Student: What is the target, and what sort of site does the binder meet?

Tutor: It is a DUF397 domain-containing protein from Nocardia. The site is mostly helical, with adjoining loops, and mixes acidic side chains with hydrophobic patches.

Student: The target sequence is: MSTSFFKSTFSGSDQTCVEVAHRTDTVLIRDSKYTGPVHEQPTVSVPASDWPAFLDLVLSLRSGKPGGAVEIALHPDGGATIVGEGAALVYNADEWDAFAKGVADGEFDRH

The binder is a nanobody, numbered sequentially rather than by an antibody scheme, and it starts as: EVQLLESGGGEVQPGGSLRLSCAASGFTISVRNMSWYRQAPGKQREWVSIIRYGGSTKYAESVKGRFTISRDNAKNTLYLQMSSLRAEDTAVYYCARVRSYYDETSESSVSYWGQGTLVTVKP

How do they fit together?

Tutor: In CDR1, Thr28 hydrogen-bonds to target Asp56, while Val31 and Arg32 lie against target Leu59. Binder Arg32, Arg97 and Tyr112 converge on target Asp109, and CDR3 residues 99 to 102 gather around target Asp105. These structures, and every effect on binding we discuss, are computed from a model's assessment of the interface rather than measured. Each mutant is compared with the template, meaning the best design so far.

Student: What does p.Phe27Leu do in the binder's CDR1?

Tutor: It gives a predicted loss. Phe27 only grazes target Asp56, yet with leucine the model cannot place the binder reliably. The ring may help shape CDR1, though the contacts do not establish that.

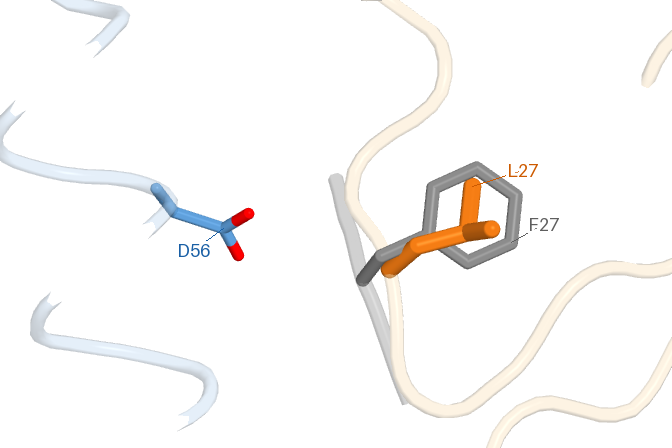
The p.Phe27Leu mutant is overlaid on the template's pose near target Asp56, with the old side chain gray, the new one orange and target residues blue. Each close-up shows one of several predicted models, with close polar atoms joined by dashes; only those that persist from model to model count as bonds in the text.

Student: And p.Ser100Arg, in CDR3?

Tutor: That is a large predicted gain, and it becomes the template. Arginine keeps serine's backbone hydrogen bond to target Asp105 and adds packing against target Ala104. The longer side chain probably covers surface that serine cannot reach.

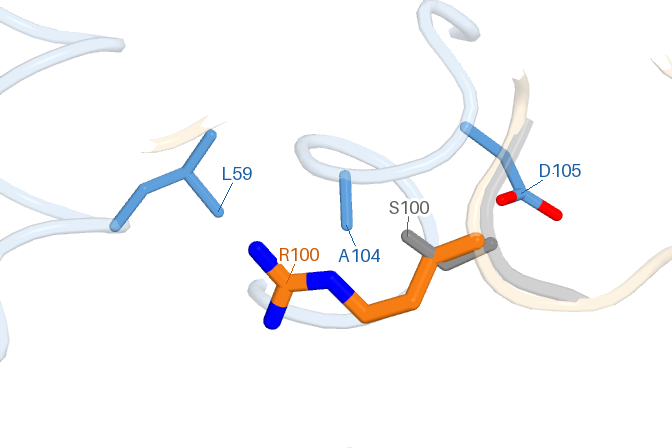
Here p.Ser100Arg appears with target Leu59, Ala104 and Asp105.

Student: How does p.Arg32Phe fare?

Tutor: It scores far below the template. In CDR1, Arg32 rests on target Leu59, hydrogen-bonds to the backbone of target Val103 and Ala104, and forms a salt bridge with target Asp109. Phenylalanine offers neither charge nor hydrogen-bond donors, and no dependable pose emerges.

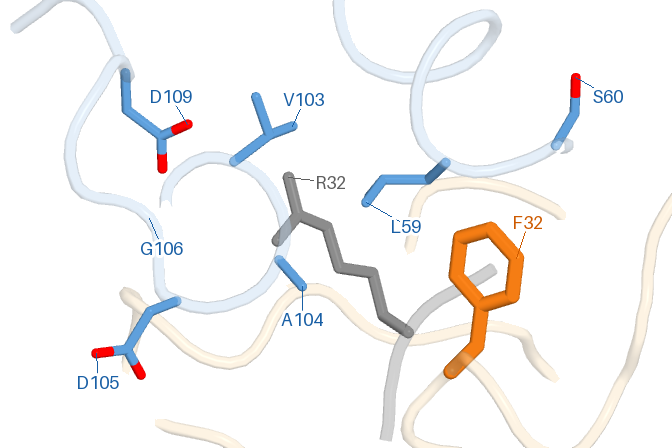
The view of p.Arg32Phe includes target Leu59, Val103, Ala104 and Asp109.

Student: What about p.Tyr101Phe, in CDR3?

Tutor: The calculation strongly disfavors it. Tyr101 nestles against target Phe10, Lys101, Ala104 and Asp105, with a backbone hydrogen bond to Asp105. Phenylalanine keeps all of this except the Ala104 contact. The hydroxyl may help seat the ring, but so small a contact change hardly explains the size of the loss.

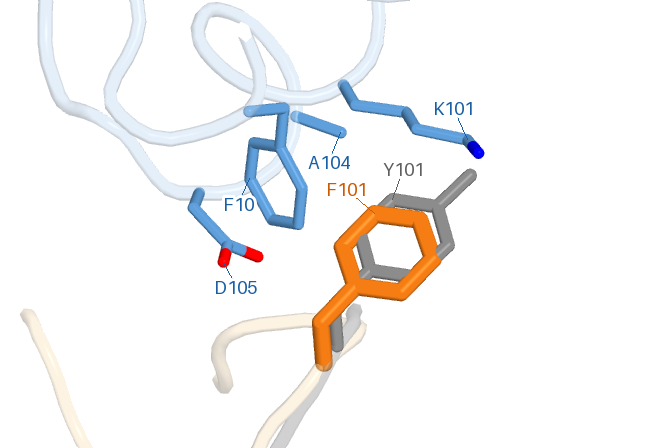
Target Phe10, Lys101, Ala104 and Asp105 surround p.Tyr101Phe.

Student: What happens with p.Phe27Val?

Tutor: Predicted binding is greatly reduced. Valine brushes target Asp56 just as phenylalanine does, but contacts shift elsewhere. Binder Arg32 moves its salt bridge from target Asp109 to Asp56, and binder Tyr112 loses its hydrogen bond to Asp109. As with leucine, a smaller side chain may support the loop less well.

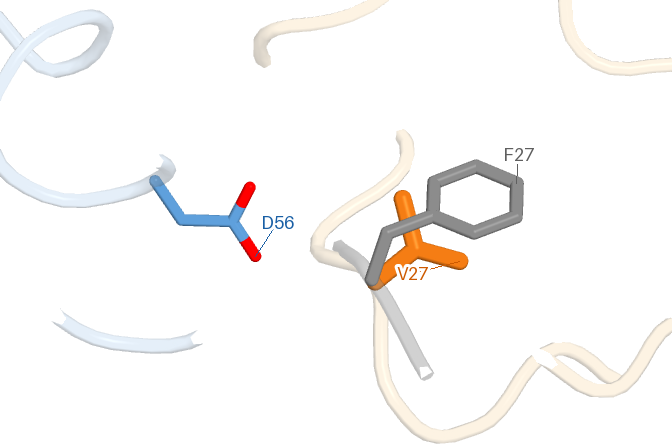
The p.Phe27Val substitution is drawn beside target Asp56.

Student: How is p.Arg32Val judged?

Tutor: It is predicted to be very damaging, and the binder's placement becomes uncertain. Valine is short and nonpolar, so it presumably cannot reproduce arginine's reach from target Leu59 to the backbone of Val103 and Ala104 and the charge of Asp109.

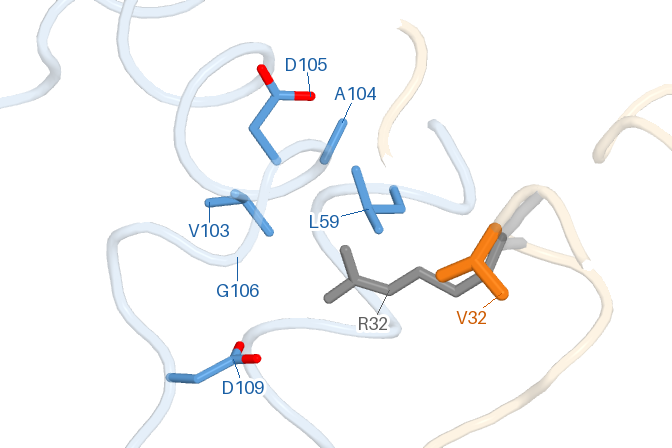
An overlay on the template's pose shows p.Arg32Val with target Leu59, Val103, Ala104 and Asp109.

Student: And the combination p.Arg32Phe + p.Tyr101His?

Tutor: It brings a large predicted loss, with no settled pose. Arginine's polar groups are gone, and a smaller, more polar ring replaces the tyrosine beside target Phe10. Since p.Arg32Phe is already strongly disfavored alone, histidine's share is unknown.

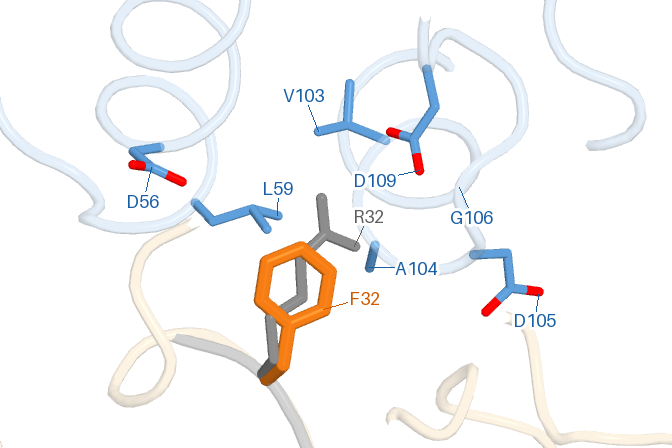
Superimposed on the template's pose, p.Arg32Phe from this pair is shown near target Asp56, Leu59 and Asp109.

Student: What comes of p.Tyr101Phe + p.Glu104Asp?

Tutor: This mutant scores far below the template. Binder Glu104, in CDR3, has no persistent target contact, and aspartate keeps its charge on a shorter side chain. The pair lacks the reliable pose that p.Tyr101Phe alone retains, which might reflect an effect on loop shape, but both mutants are heavily disfavored.

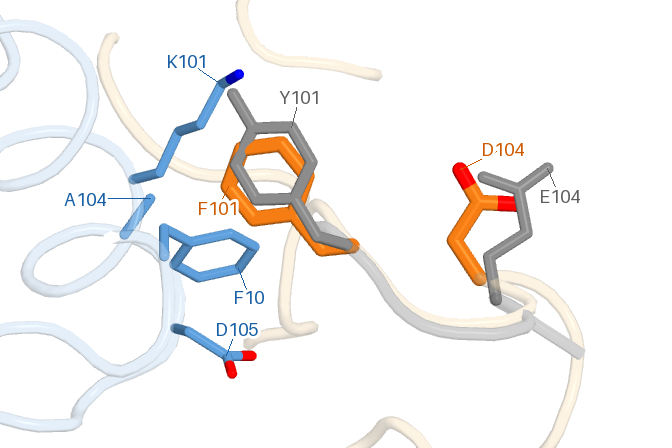
The close-up shows p.Tyr101Phe + p.Glu104Asp with target Phe10, Lys101, Ala104 and Asp105.

Student: What does the calculation make of p.Tyr101Arg?

Tutor: It strongly disfavors it and finds no convincing arrangement of the complex. Although target Asp105 is close, tyrosine also lies against target Phe10 and Lys101. A flexible cation probably fills that space poorly and may be repelled by the lysine.

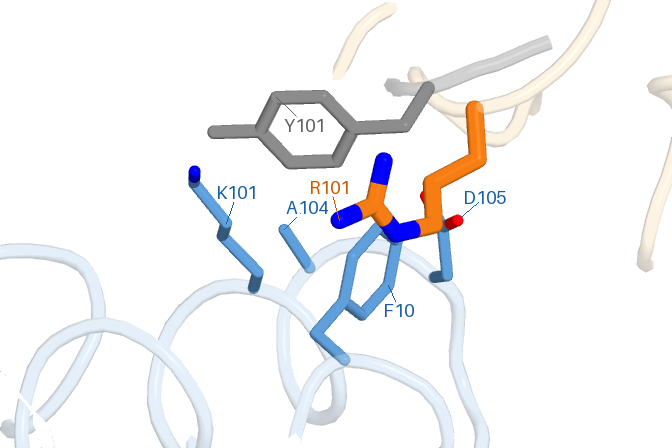
Placed on the template's pose, p.Tyr101Arg is seen among target Phe10, Lys101, Ala104 and Asp105.

Student: How about p.Phe27Val + p.Tyr112Asn?

Tutor: Predicted binding is sharply reduced, and the pose is uncertain. Tyr112, in CDR3, both touches and hydrogen-bonds to target Asp109, which asparagine may be too short to do. However, p.Phe27Val causes a large predicted loss alone, so the cost of asparagine cannot be separated out.

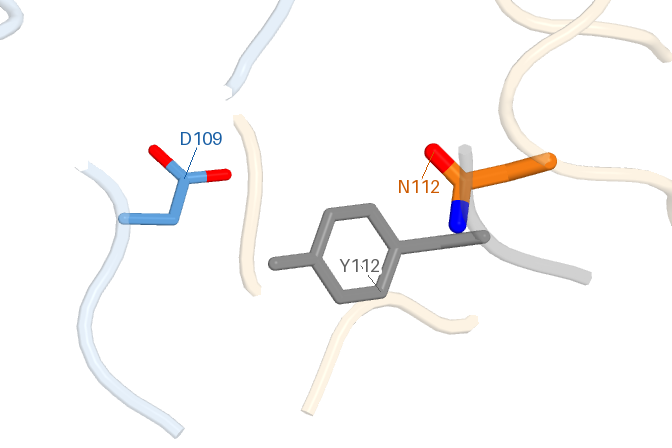
The p.Tyr112Asn substitution is pictured with target Asp109.

Student: And p.Arg32Tyr + p.Tyr102His?

Tutor: Together they are predicted to be highly damaging. Tyr32 still leans on target Leu59 but lacks arginine's salt bridge and hydrogen bonds to the target backbone. In CDR3, His102 gains a hydrogen bond to target Asp105, which Tyr102 only skims. Neither substitution is isolated, but the result fits the idea that packing alone is insufficient at position 32.

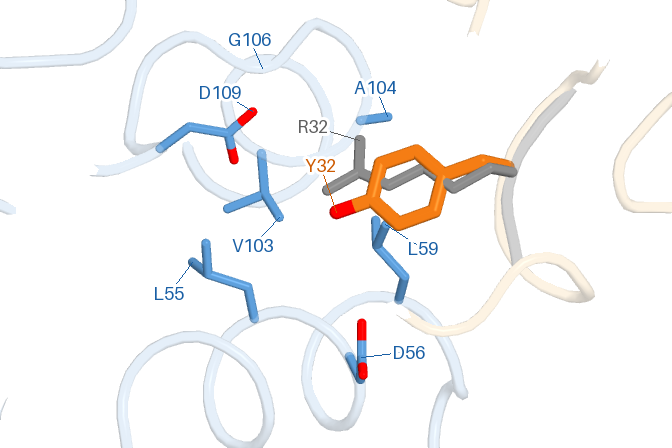
Target Leu59, Val103, Ala104 and Asp109 are among the residues around p.Arg32Tyr.

Student: Where does p.Tyr101Leu + p.Tyr102Asn fall?

Tutor: It scores far below the template, without a trustworthy pose. CDR3 loses neighboring aromatic rings. Tyr101 lies across the patch around target Phe10, whereas Tyr102 scarcely meets target Asp105, so leucine is the likelier cause, though this pair cannot show that.

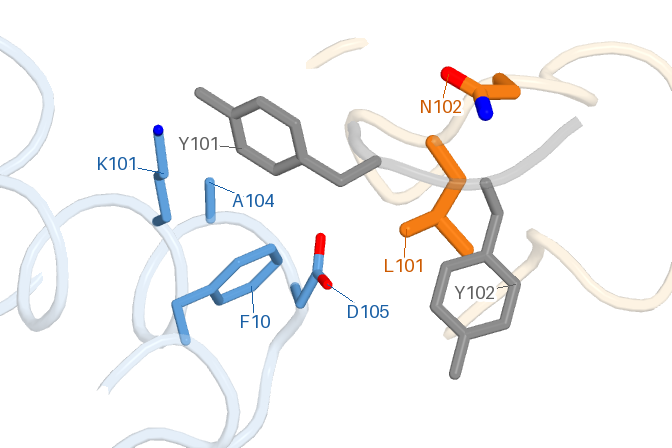
Here p.Tyr101Leu + p.Tyr102Asn is displayed with target Phe10, Lys101, Ala104 and Asp105.

Student: What is the call on p.Arg100Gln + p.Ser111Asn?

Tutor: It is a predicted gain, and both CDR3 substitutions enter the template. Gln100 preserves the packing against target Ala104 and the backbone hydrogen bond to Asp105, so those contacts need no positive charge. Ser111 has no lasting contact, whereas Asn111 hydrogen-bonds to the backbone of target Asp105. That bond is a plausible reason, although the two changes arrive together.

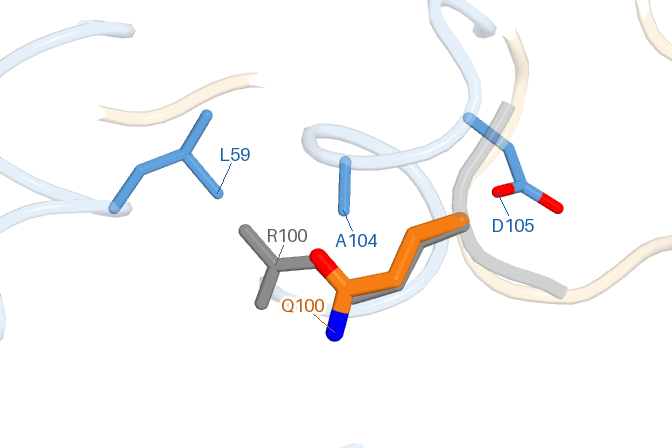
The p.Arg100Gln substitution sits beside target Leu59, Ala104 and Asp105.

Student: What if p.Asn111Ser restores the serine while Gln100 stays?

Tutor: The result is a large predicted loss, so the template keeps Asn111. The hydrogen bond to the backbone of target Asp105 disappears, presumably because serine is too short. This isolates position 111 and suggests that asparagine, rather than glutamine, drives the preceding gain.

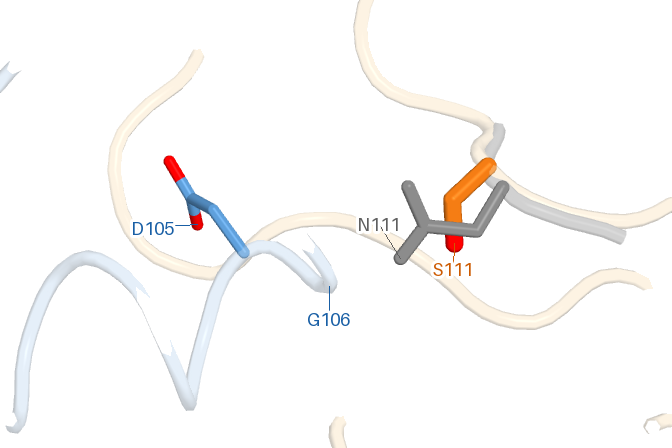
Target Asp105 and Gly106 accompany p.Asn111Ser.

Student: How does p.Arg97Thr compare?

Tutor: It is heavily disfavored by the calculation. Arg97, at the base of CDR3, forms a salt bridge with target Asp109. Threonine has neither the length nor the charge for that, and the binder is no longer placed with confidence. Binder Arg32 apparently cannot compensate.

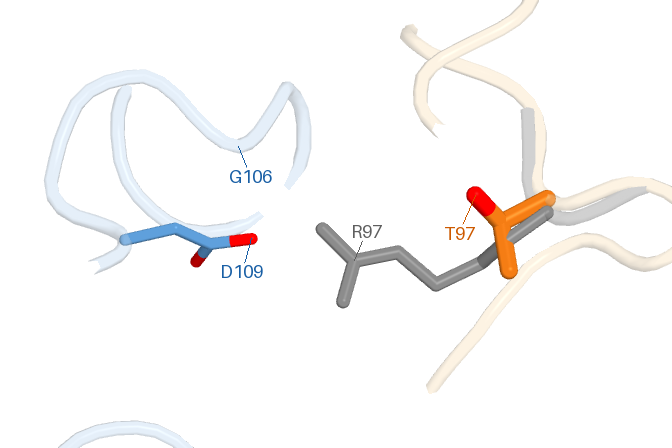
The p.Arg97Thr mutant is set onto the template's pose beside target Gly106 and Asp109.

Student: And p.Asn111Tyr?

Tutor: Predicted binding is much reduced, with no clear pose. Asparagine's compact amide reaches the backbone of target Asp105, where a tyrosine ring may be too bulky. Taken with serine, this suggests that the position needs a hydrogen-bonding group at a particular distance.

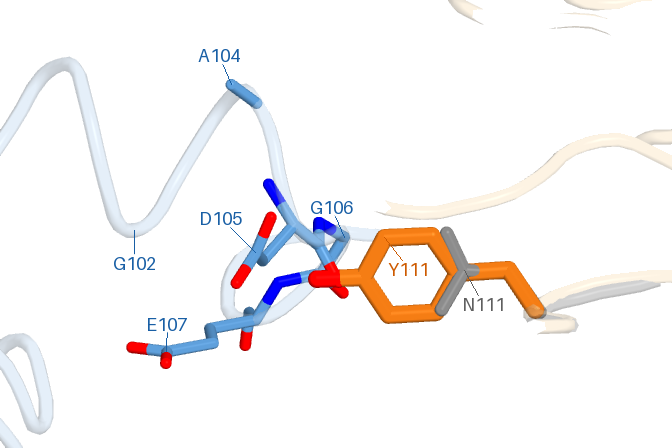
Overlaid on the template's pose, p.Asn111Tyr appears near target Gly102, Asp105, Gly106 and Glu107.

Student: What does p.Val31Glu do in CDR1?

Tutor: It produces a large predicted loss and leaves the pose unresolved. Valine makes a hydrophobic contact with target Leu59. Glutamate would put a negative charge against that leucine and near target Asp56, probably a poor match for both.

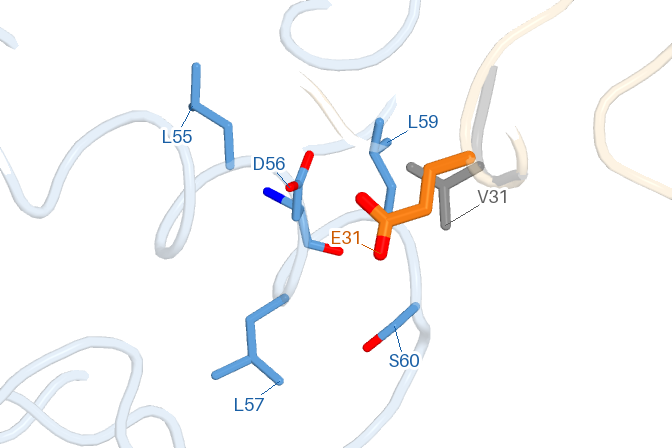
An overlay on the template's pose places p.Val31Glu near target Asp56, Leu59 and Ser60.

Student: What about p.Gly54Asp, in CDR2?

Tutor: It is predicted to be advantageous and joins the template. Neither glycine nor aspartate keeps up any contact with the target, so the contacts do not explain the gain. Aspartate might restrict the loop's flexibility, but that is conjecture.

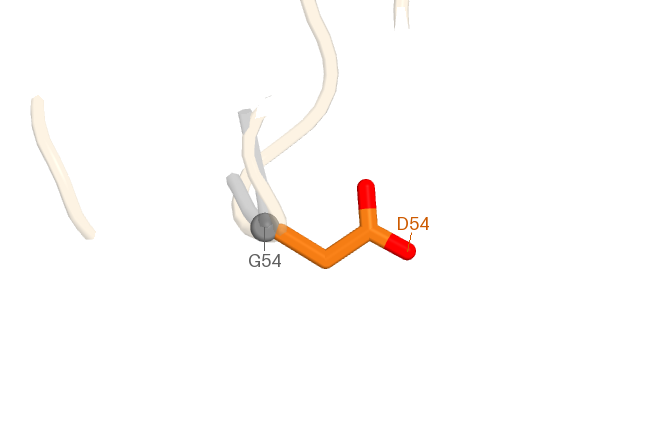
The p.Gly54Asp substitution is shown with no target residue close enough to draw.

Student: Which design ranks highest overall?

Tutor: The one carrying p.Gly54Asp + p.Ser100Gln + p.Ser111Asn. It scores far above the start, and its interface is confidently predicted. Its sequence is: EVQLLESGGGEVQPGGSLRLSCAASGFTISVRNMSWYRQAPGKQREWVSIIRYDGSTKYAESVKGRFTISRDNAKNTLYLQMSSLRAEDTAVYYCARVRQYYDETSESSVNYWGQGTLVTVKP

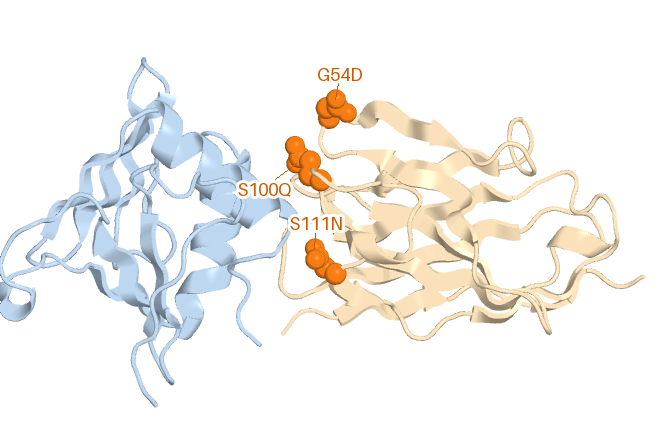
The whole final complex shows the target in pale blue and the binder in pale orange, with the side chains that differ from the start as orange spheres.

Student: So what does this target want from a binder?

Tutor: The predictions favor arginines at binder positions 32 and 97, pairing with target Asp109, with Arg32 also bonding to the backbone of target Val103 and Ala104. Binder Tyr112 and Thr28 add hydrogen bonds to target Asp109 and Asp56, respectively, though neither is varied alone.

Around target Ala104 and Asp105, they favor tyrosine at binder position 101, a side chain long enough to pack at 100, such as glutamine or arginine, and asparagine at 111. They also prefer hydrophobic Val31 against target Leu59, along with binder Phe27 and Asp54, which make little or no direct contact.

The calculations argue against replacing Arg32 or Arg97 with neutral residues, shrinking Phe27, putting an acid at position 31, or making Asn111 shorter or much bulkier. At Tyr101, even removing the hydroxyl is strongly disfavored.